The target is a nucleoside deaminase from Bacillota.

Target sequence: MDQDTKYMDLAYQEALKCLDKDEVPVGAIIVKDNQVIAWGHNLRETTNLATAHAEIIAINMACDKLNSWYLDECTLYVTLEPCVMCSGAIINSRIKRVVFGHLKIDG

Starting nanobody (VHH), numbered sequentially rather than by an antibody scheme: QVQLVESGGGLVQAGDSLRLSCAASGRTFSIEVMGWFRQAPGKERERVASIFLDVEVTDYADSVKGRFTISRDNAKRTLYLQMNTLKPEDTAVYYCAAMADGRSLYWGQGTQVTVSS

Predicted starting complex, target first:
């Protein structure tokens, strides 16, 4: 199994935790040096915070763990294509690469 | 728009196995995630197992890891929960759930599983 498939599987596993709280199942993993350093899943309904998306939660966790806003050696794995807000956060944090999955909304 | 019907529940002895089925019907073209939940009397509903259908990624509650297996028959549009080595604490109403058409979970009516010692 290649590394991207392995980490995307972990992002999907994180997303499945959303079902505990009736959240849309979006999950995110951030990887540096072949190690998962951060994760997050959608918590918007649970927290009533419009910005509590999987990507934002994972980015903030990674910044805290690295004590830096610079994530330029990190790859973000996320189960859904990032929205405009999350894309901006990705750019601002200098994330090197983003790998995303797809949830079907309409056929 | 999505209808879920569970079956396969019943009364069994500790140590027995049981397989639950969940048939999905209606407009199910956009179902990406399905799962099994359970609720014992006086307790909150908890997720037991879940699956992303297209990629077949699964996740399990710690209390059932190694004993329960979620699987799917795409041709029959049926979700399964194989429950092995059942314990009295597994006694609950088991619900099938599916995420479809955006944000909402669709729920079945539930099937009772009772495990006696």
């Amino acid at each position: 199994m290649d590394q991207d498939t392995k980490y995307m599987d972990l992002a999907y596993q994180e997303a499945l935790k959303c079902l505990d709280k009736d959240e849309v199942p979006v999950g995110a993993i951030i990887v540096k040096d072949n190690q998962v350093i951060a994760w997050g899943h959608n918590l918007r309904e649970t927290t009533n915070l419009a910005t509590a998306h999987a990507e934002i939660i994972a980015i903030n966790m990674a910044c805290d763990k690295l004590n830096s806003w610079y994530l330029d050696e990190c790859t973000l794995y996320v189960t859904l294509e990032p929205c405009v807000m999350c894309s901006g956060a990705i750019i601002n944090s200098r994330i090197k690469r983003v790998v995303f999955g797809h949830l079907k909304i309409d056929g | 728009q999505v209808q879920l019907v569970e079956s396969g529940g019943g009364l069994v002895q500790a140590g027995d196995s049981l397989r639950l089925s969940c048939a999905a019907s209606g407009r199910t073209f956009s179902i990406e995630v399905m799962g099994w939940f359970r609720q014992a009397p006086g307790k909150e509903r908890e997720r037991v197992a879940s699956i992303f259908l297209d990629v077949e990624v699964t996740d399990y509650a710690d209390s059932v890891k190694g004993r329960f297996t979620i699987s799917r028959d795409n041709a029959k549009r049926t979700l399964y929960l194989q429950m092995n080595t059942l314990k009295p604490e597994d006694t609950a109403v088991y619900y099938c759930a599916a995420m479809a058409d955006g944000r909402s979970l669709y729920w079945g009516q539930g099937t009772q599983v009772t495990v006696s010692s």

All structures and binding effects here are computed and would need to be confirmed by experiment.

Round 1 makes V55Y and V57L in the binder's CDR2, and predicted binding decreases relative to the starting design, which remains the reference. V55 rests against target Y12, while V57 fits among D9, Y12 and Q13 on the same target helix. The variant cannot be placed reliably. The larger side chains may crowd the helix, but their effects cannot be separated.

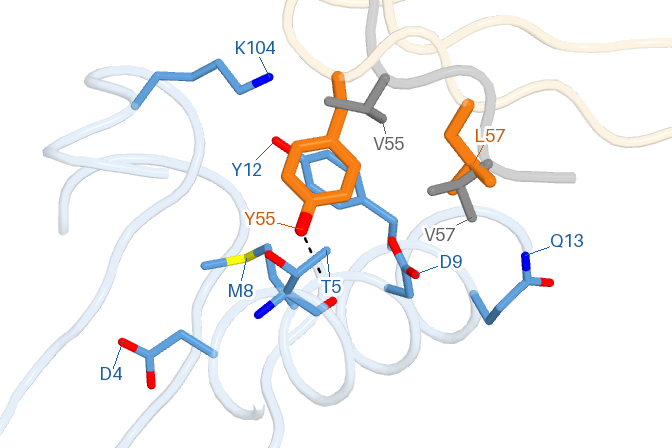
V55Y and V57L near target D9, Y12 and Q13, with old side chains gray, new ones orange and target residues blue. Throughout, dashed lines are the polar contacts of just the one model drawn; the discussion ignores those that don't recur across predictions.

Round 2 combines V33I in CDR1 with D101N in CDR3 and is predicted to be better, becoming the reference. I33 keeps the valine's contacts with target L19 and P25 and also reaches L16, so its extra carbon plausibly fills out a hydrophobic patch. D101 only grazes target I105, and N101 has no persistent contact. Elsewhere, binder F37 meets target D20, and binder T58 gains a backbone hydrogen bond to Q13. Neither substitution can be credited alone.

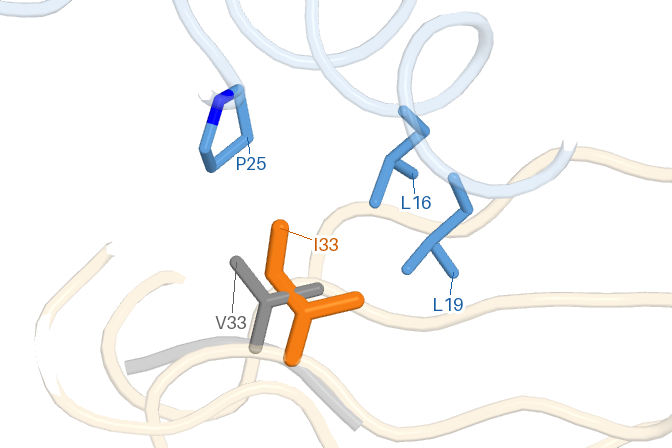
V33I beside target L16, L19 and P25.

In round 3, the modelled V57I and D59L variant binds far less favorably than the reference. Both positions are in CDR2, with V57 against target D9, Y12 and Q13, and D59 against L16. No dependable pose emerges. Even one added carbon at 57 may be too much, or position 59 may need its polar group.

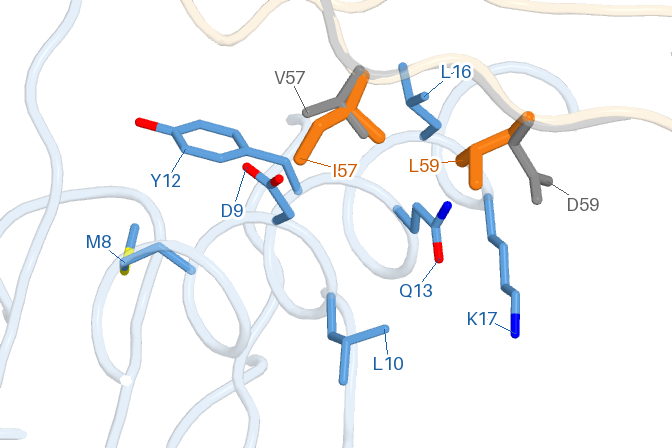
V57I and D59L near target D9, Y12, Q13 and L16, with the variant laid onto the earlier design's pose.

Following D54Y and V55Y in round 4, predicted binding is severely impaired. In the reference, CDR2 residue D54 lies against target K104, a suitable neighbor for an acid, and V55 touches Y12. The variant's placement is uncertain. Both designs with Y55 fare poorly, which suggests the ring is unwelcome, though each carries another substitution.

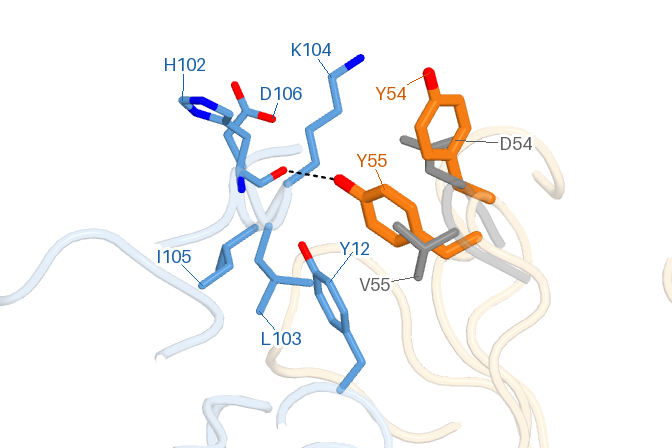
D54Y and V55Y near target Y12 and K104.

Round 5 tests V57H alone, and the predicted change is a large decrease in binding. The valine's fit against target D9, Y12 and Q13 gives way to an unresolved pose. A compact hydrophobic side chain appears to suit this spot better than a larger, polar ring.

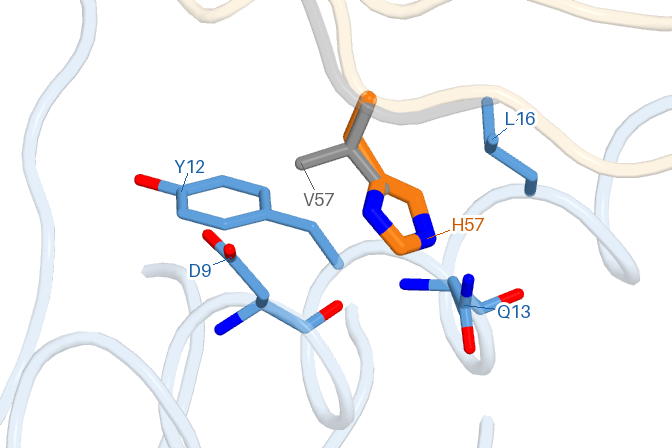
V57H near target D9, Y12 and Q13, with the variant laid onto the earlier design's pose.

Round 6 pairs F29D in CDR1 with V57P and is computed to be worse than the reference. F29 touches target D106, and V57 sits on the Y12 helix, but the new side chains cannot be located with confidence. Proline may distort CDR2, or an acid near D106 may be unfavorable. The pair does not distinguish these possibilities.

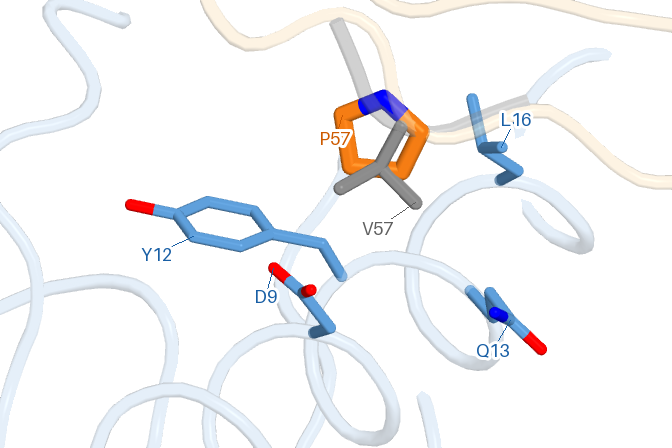
V57P near target D9, Y12, Q13 and L16.

In round 7, the variant with F52L in CDR2 and G102Y in CDR3 is expected to bind less favorably. F52 spans target Y12, A15, L16 and L103, while G102 just brushes V24 and P25. The model finds no convincing arrangement for the variant. Leucine probably covers less of this broad surface than phenylalanine, although the added tyrosine could also be responsible.

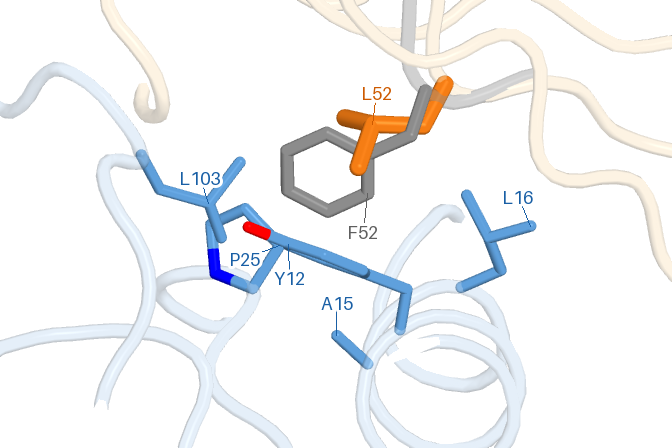
F52L among target Y12, A15, L16, P25 and L103.

Following F52W and V55I in round 8, the modelled complex shows improved binding, and both substitutions enter the reference. W52 retains target Y12, A15 and L16, touches P25 in place of L103, and hydrogen-bonds to the Y12 backbone. Tryptophan offers a wider ring and an NH donor that phenylalanine lacks. I55 contacts Y12 as the valine does. Binder D59 also gains a salt bridge to target K17, while binder F37 loses contact with D20.

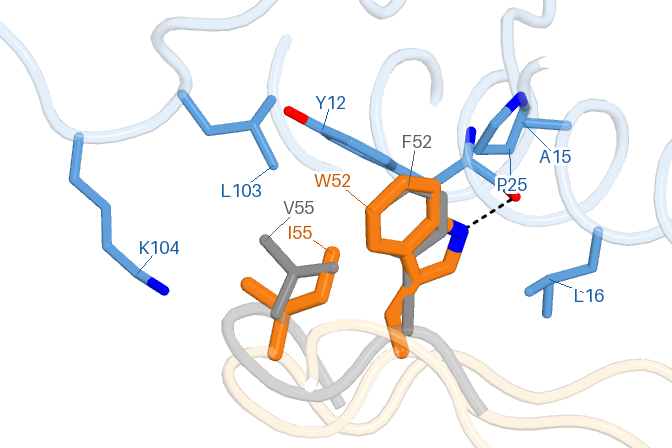
F52W and V55I near target Y12, A15, L16, P25 and L103.

Round 9 makes the single reversion W52F, and predicted binding drops sharply. Phenylalanine still contacts target Y12, A15 and L16 and returns from P25 to L103, but the backbone hydrogen bond disappears. Since I55 stays in place, this isolates the value of tryptophan, which likely comes from that bond together with the larger ring.

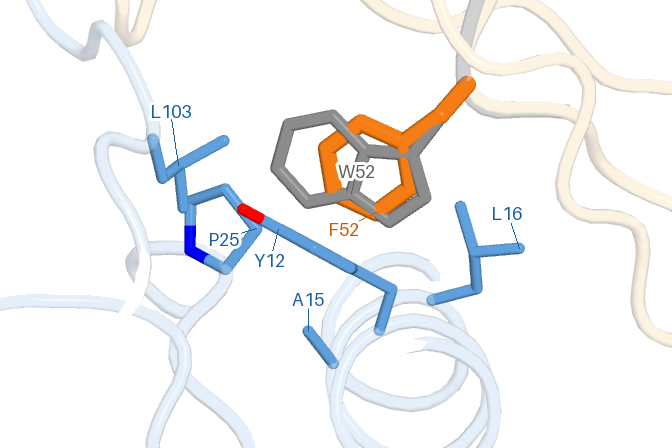
W52F among target Y12, A15, L16, P25 and L103.

Round 10, with I55V and D59Y, is predicted to be much worse than the reference. I55 lies on target Y12, and D59 touches Q13 and L16 while pairing with K17. The variant has no trustworthy pose. Tyrosine cannot supply the salt bridge, a plausible cost, though the shorter side chain at 55 may contribute.

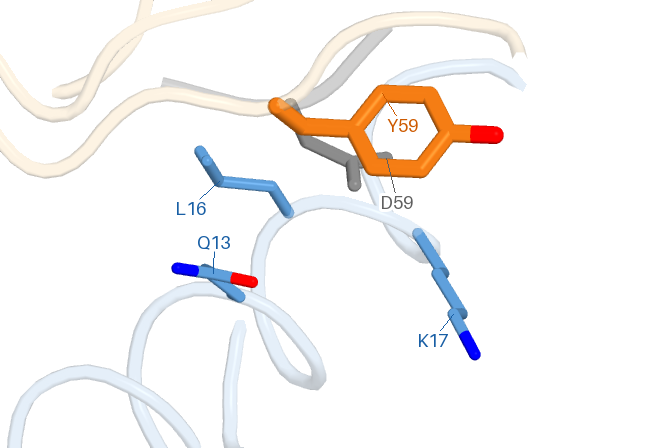
D59Y near target Q13, L16 and K17.

In round 11, the modelled W52L variant binds much less favorably. Tryptophan covers target Y12, A15, L16 and P25, whereas with leucine the binder's position is unclear. Leucine has neither the broad ring nor the donor for the Y12 backbone, so hydrophobicity alone seems insufficient here.

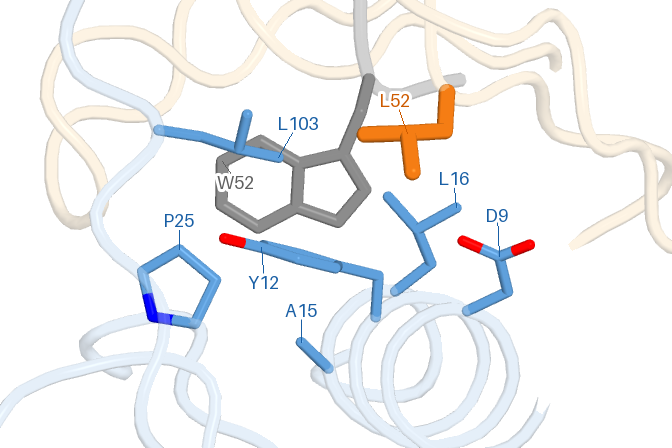
W52L near target Y12, A15, L16 and P25.

Following W52F, I55T, T58I and D59Y in round 12, computed binding is greatly impaired. These CDR2 positions normally provide the hydrogen bond to target Y12, packing on its ring, a backbone hydrogen bond to Q13 and the K17 salt bridge. No reliable pose is found. W52F is costly by itself, so the result says little about the other substitutions.

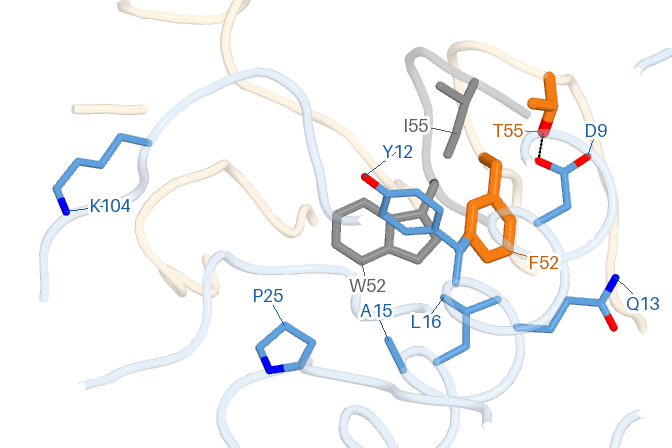
W52F and I55T near target Y12, A15, L16 and P25.

Round 13 introduces G102L in CDR3, and predicted binding increases, making this the reference. The glycine has no lasting contact, while leucine reaches target P25 and I105. The gain belongs to this one substitution and probably comes from covering nonpolar surface on the target's loops.

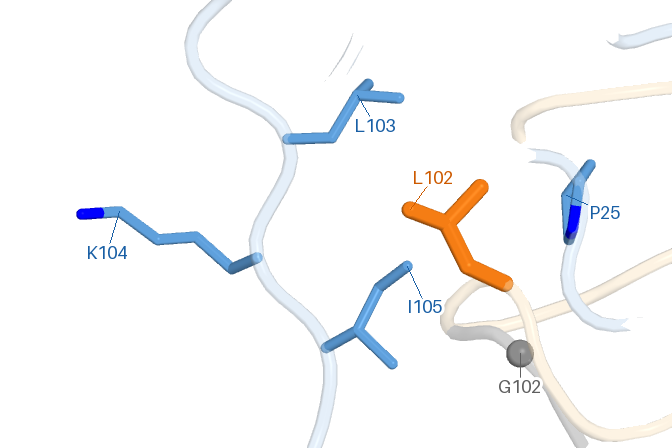
G102L near target P25, L103 and I105.

Round 14 combines F29D in CDR1, E56G in CDR2, and A100V and L105K in CDR3. It is predicted to be better, and all four are carried forward. None of the old side chains contacts the target consistently in the reference, and among the new ones only binder K105 does, forming a salt bridge with target D22. That charge pair is the most visible explanation, but indirect effects of the others cannot be excluded. F29D, seen in round 6, is at least tolerated in this setting.

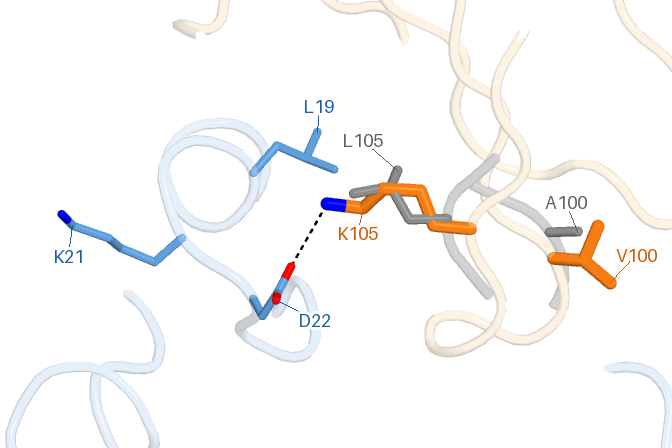
L105K and A100V near target L19, K21 and D22.

In round 15, the variant with S50D, I51S and D59G in CDR2 and L102F in CDR3 is modelled to bind far less favorably. Position 50 extends from target L16 to L19, placing an acid against leucines, and 51 loses its faint contact with L16. G59 gives up the aspartate's hydrogen bond to Q13 and salt bridge to K17. F102 keeps target P25 and L103 but loses I105. Binder T58 also loses its bond to Q13, although binder K105 gains one to the L19 backbone. Several of these losses could add up.

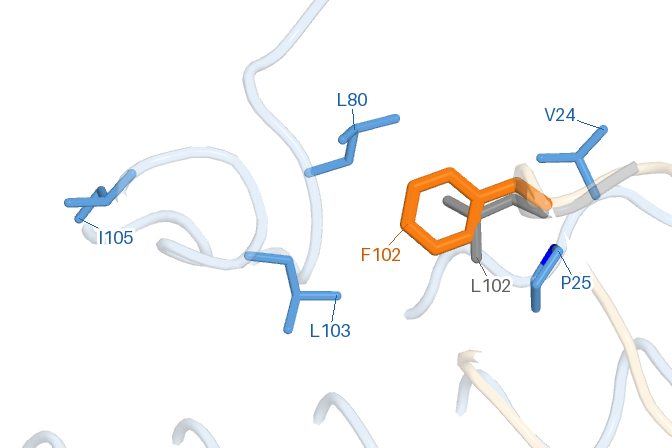
L102F near target P25, L103 and I105.

Following S50E in round 16, the computed complex shows impaired binding. Serine touches target L16, and glutamate reaches L19 as well. Binder R47, in the framework, loses its salt bridge to target D20, and binder N101 parts from D106, though binder K105 gains a hydrogen bond to the L19 backbone. A carboxylate probably sits poorly against the leucines and may compete for R47.

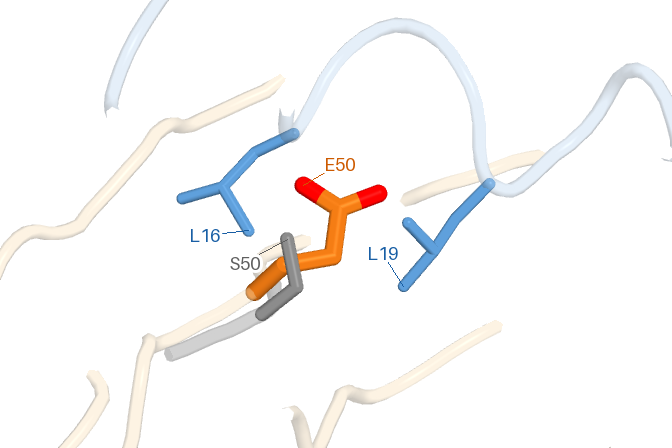
S50E beside target L16 and L19.

Round 17 makes S50H and M99R, with essentially no predicted change in binding, and the reference is kept. H50 adds target L19 to the serine's contact with L16. In CDR3, R99 trades the methionine's packing on L19 and P25 for a hydrogen bond to the target E23 backbone. Both substitutions may be neutral, or their effects may cancel. The result hints that the trouble with acids at 50 is charge more than size.

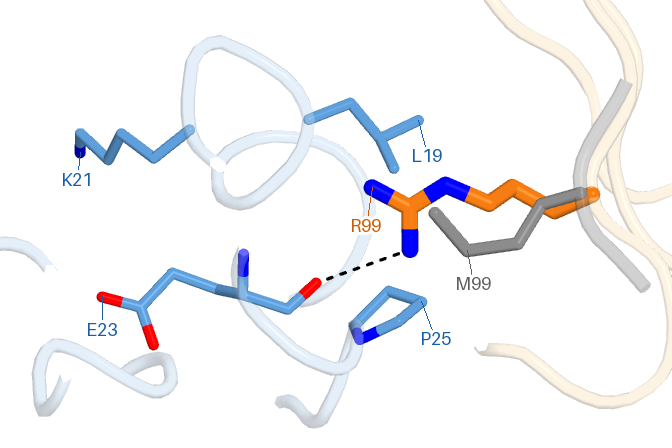
M99R near target L19, E23 and P25.

Round 18 tests D59W alone and is predicted to be far worse than the reference. Tryptophan lies against target Q13, L16 and K17, but the aspartate's hydrogen bond and salt bridge are gone. Binder R47 leaves target L19 and gains a hydrogen bond to the K17 backbone. Packing does not seem to replace the polar pairings, consistent with the designs carrying leucine, tyrosine or glycine at 59.

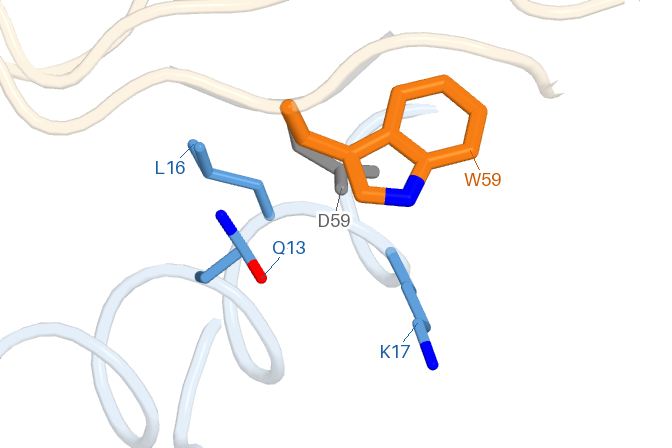
D59W beside target Q13, L16 and K17.

In round 19, the modelled V57H and N101Y variant binds much less favorably. H57 hydrogen-bonds to target D9 and still touches Y12, but loses the valine's contact with Q13. Binder T58 loses its bond to Q13 too, and D59 no longer packs there. Y101 lies against target I105 and D106 without the hydrogen bond that N101 now makes to the D106 backbone. Given round 5, histidine plausibly unsettles CDR2, while the tyrosine's share is unknown.

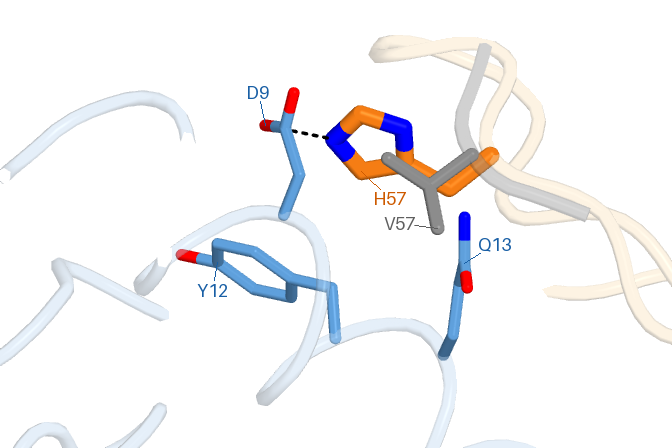
V57H beside target D9, Y12 and Q13.

The best design overall comes from round 14 and carries F29D, V33I, F52W, V55I, E56G, A100V, D101N, G102L and L105K. It is predicted to bind far better than the starting nanobody, with a confidently modelled interface.

Final sequence: QVQLVESGGGLVQAGDSLRLSCAASGRTDSIEIMGWFRQAPGKERERVASIWLDIGVTDYADSVKGRFTISRDNAKRTLYLQMNTLKPEDTAVYYCAAMVNLRSKYWGQGTQVTVSS

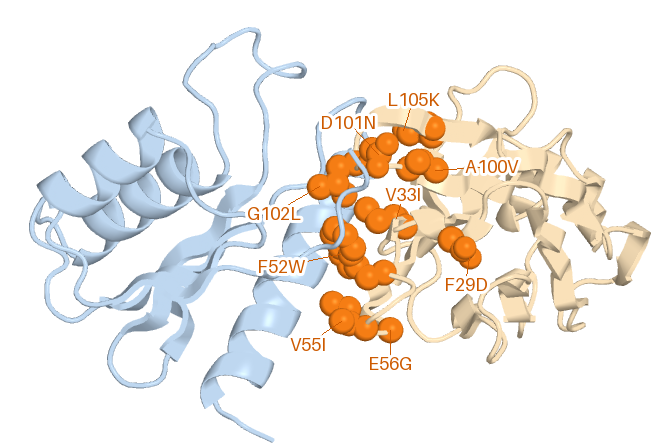
The whole final complex, with the target pale blue, the binder pale orange and side chains that differ from the start as orange spheres.

The predictions favor a binder whose CDR2 fits closely along the target helix bearing Y12, Q13, L16 and K17. Single substitutions support tryptophan at binder position 52, to cover Y12 and L16 and bond to the Y12 backbone, valine at 57 against D9, Y12 and Q13, and aspartate at 59 to pair with Q13 and K17. I55 on Y12 and the T58 backbone bond to Q13 complete this face.

Beside it, the models favor hydrophobic cover for target L16, L19, P25, L103 and I105, supplied by binder I33, M99 and L102, with the clearest evidence for L102. Polar contacts surround this patch, joining binder R47 to target D20, binder K105 to target D22, and binder N101 to the target D106 backbone, though none is tested by itself.

The predictions argue against smaller side chains at binder position 52, acids at 50, removal of the charge at 59 and replacement of V57. Tyrosine at 55 also looks unfavorable, but appears only in combinations. Extra contacts seem to offer little when they displace an existing hydrogen bond or salt bridge.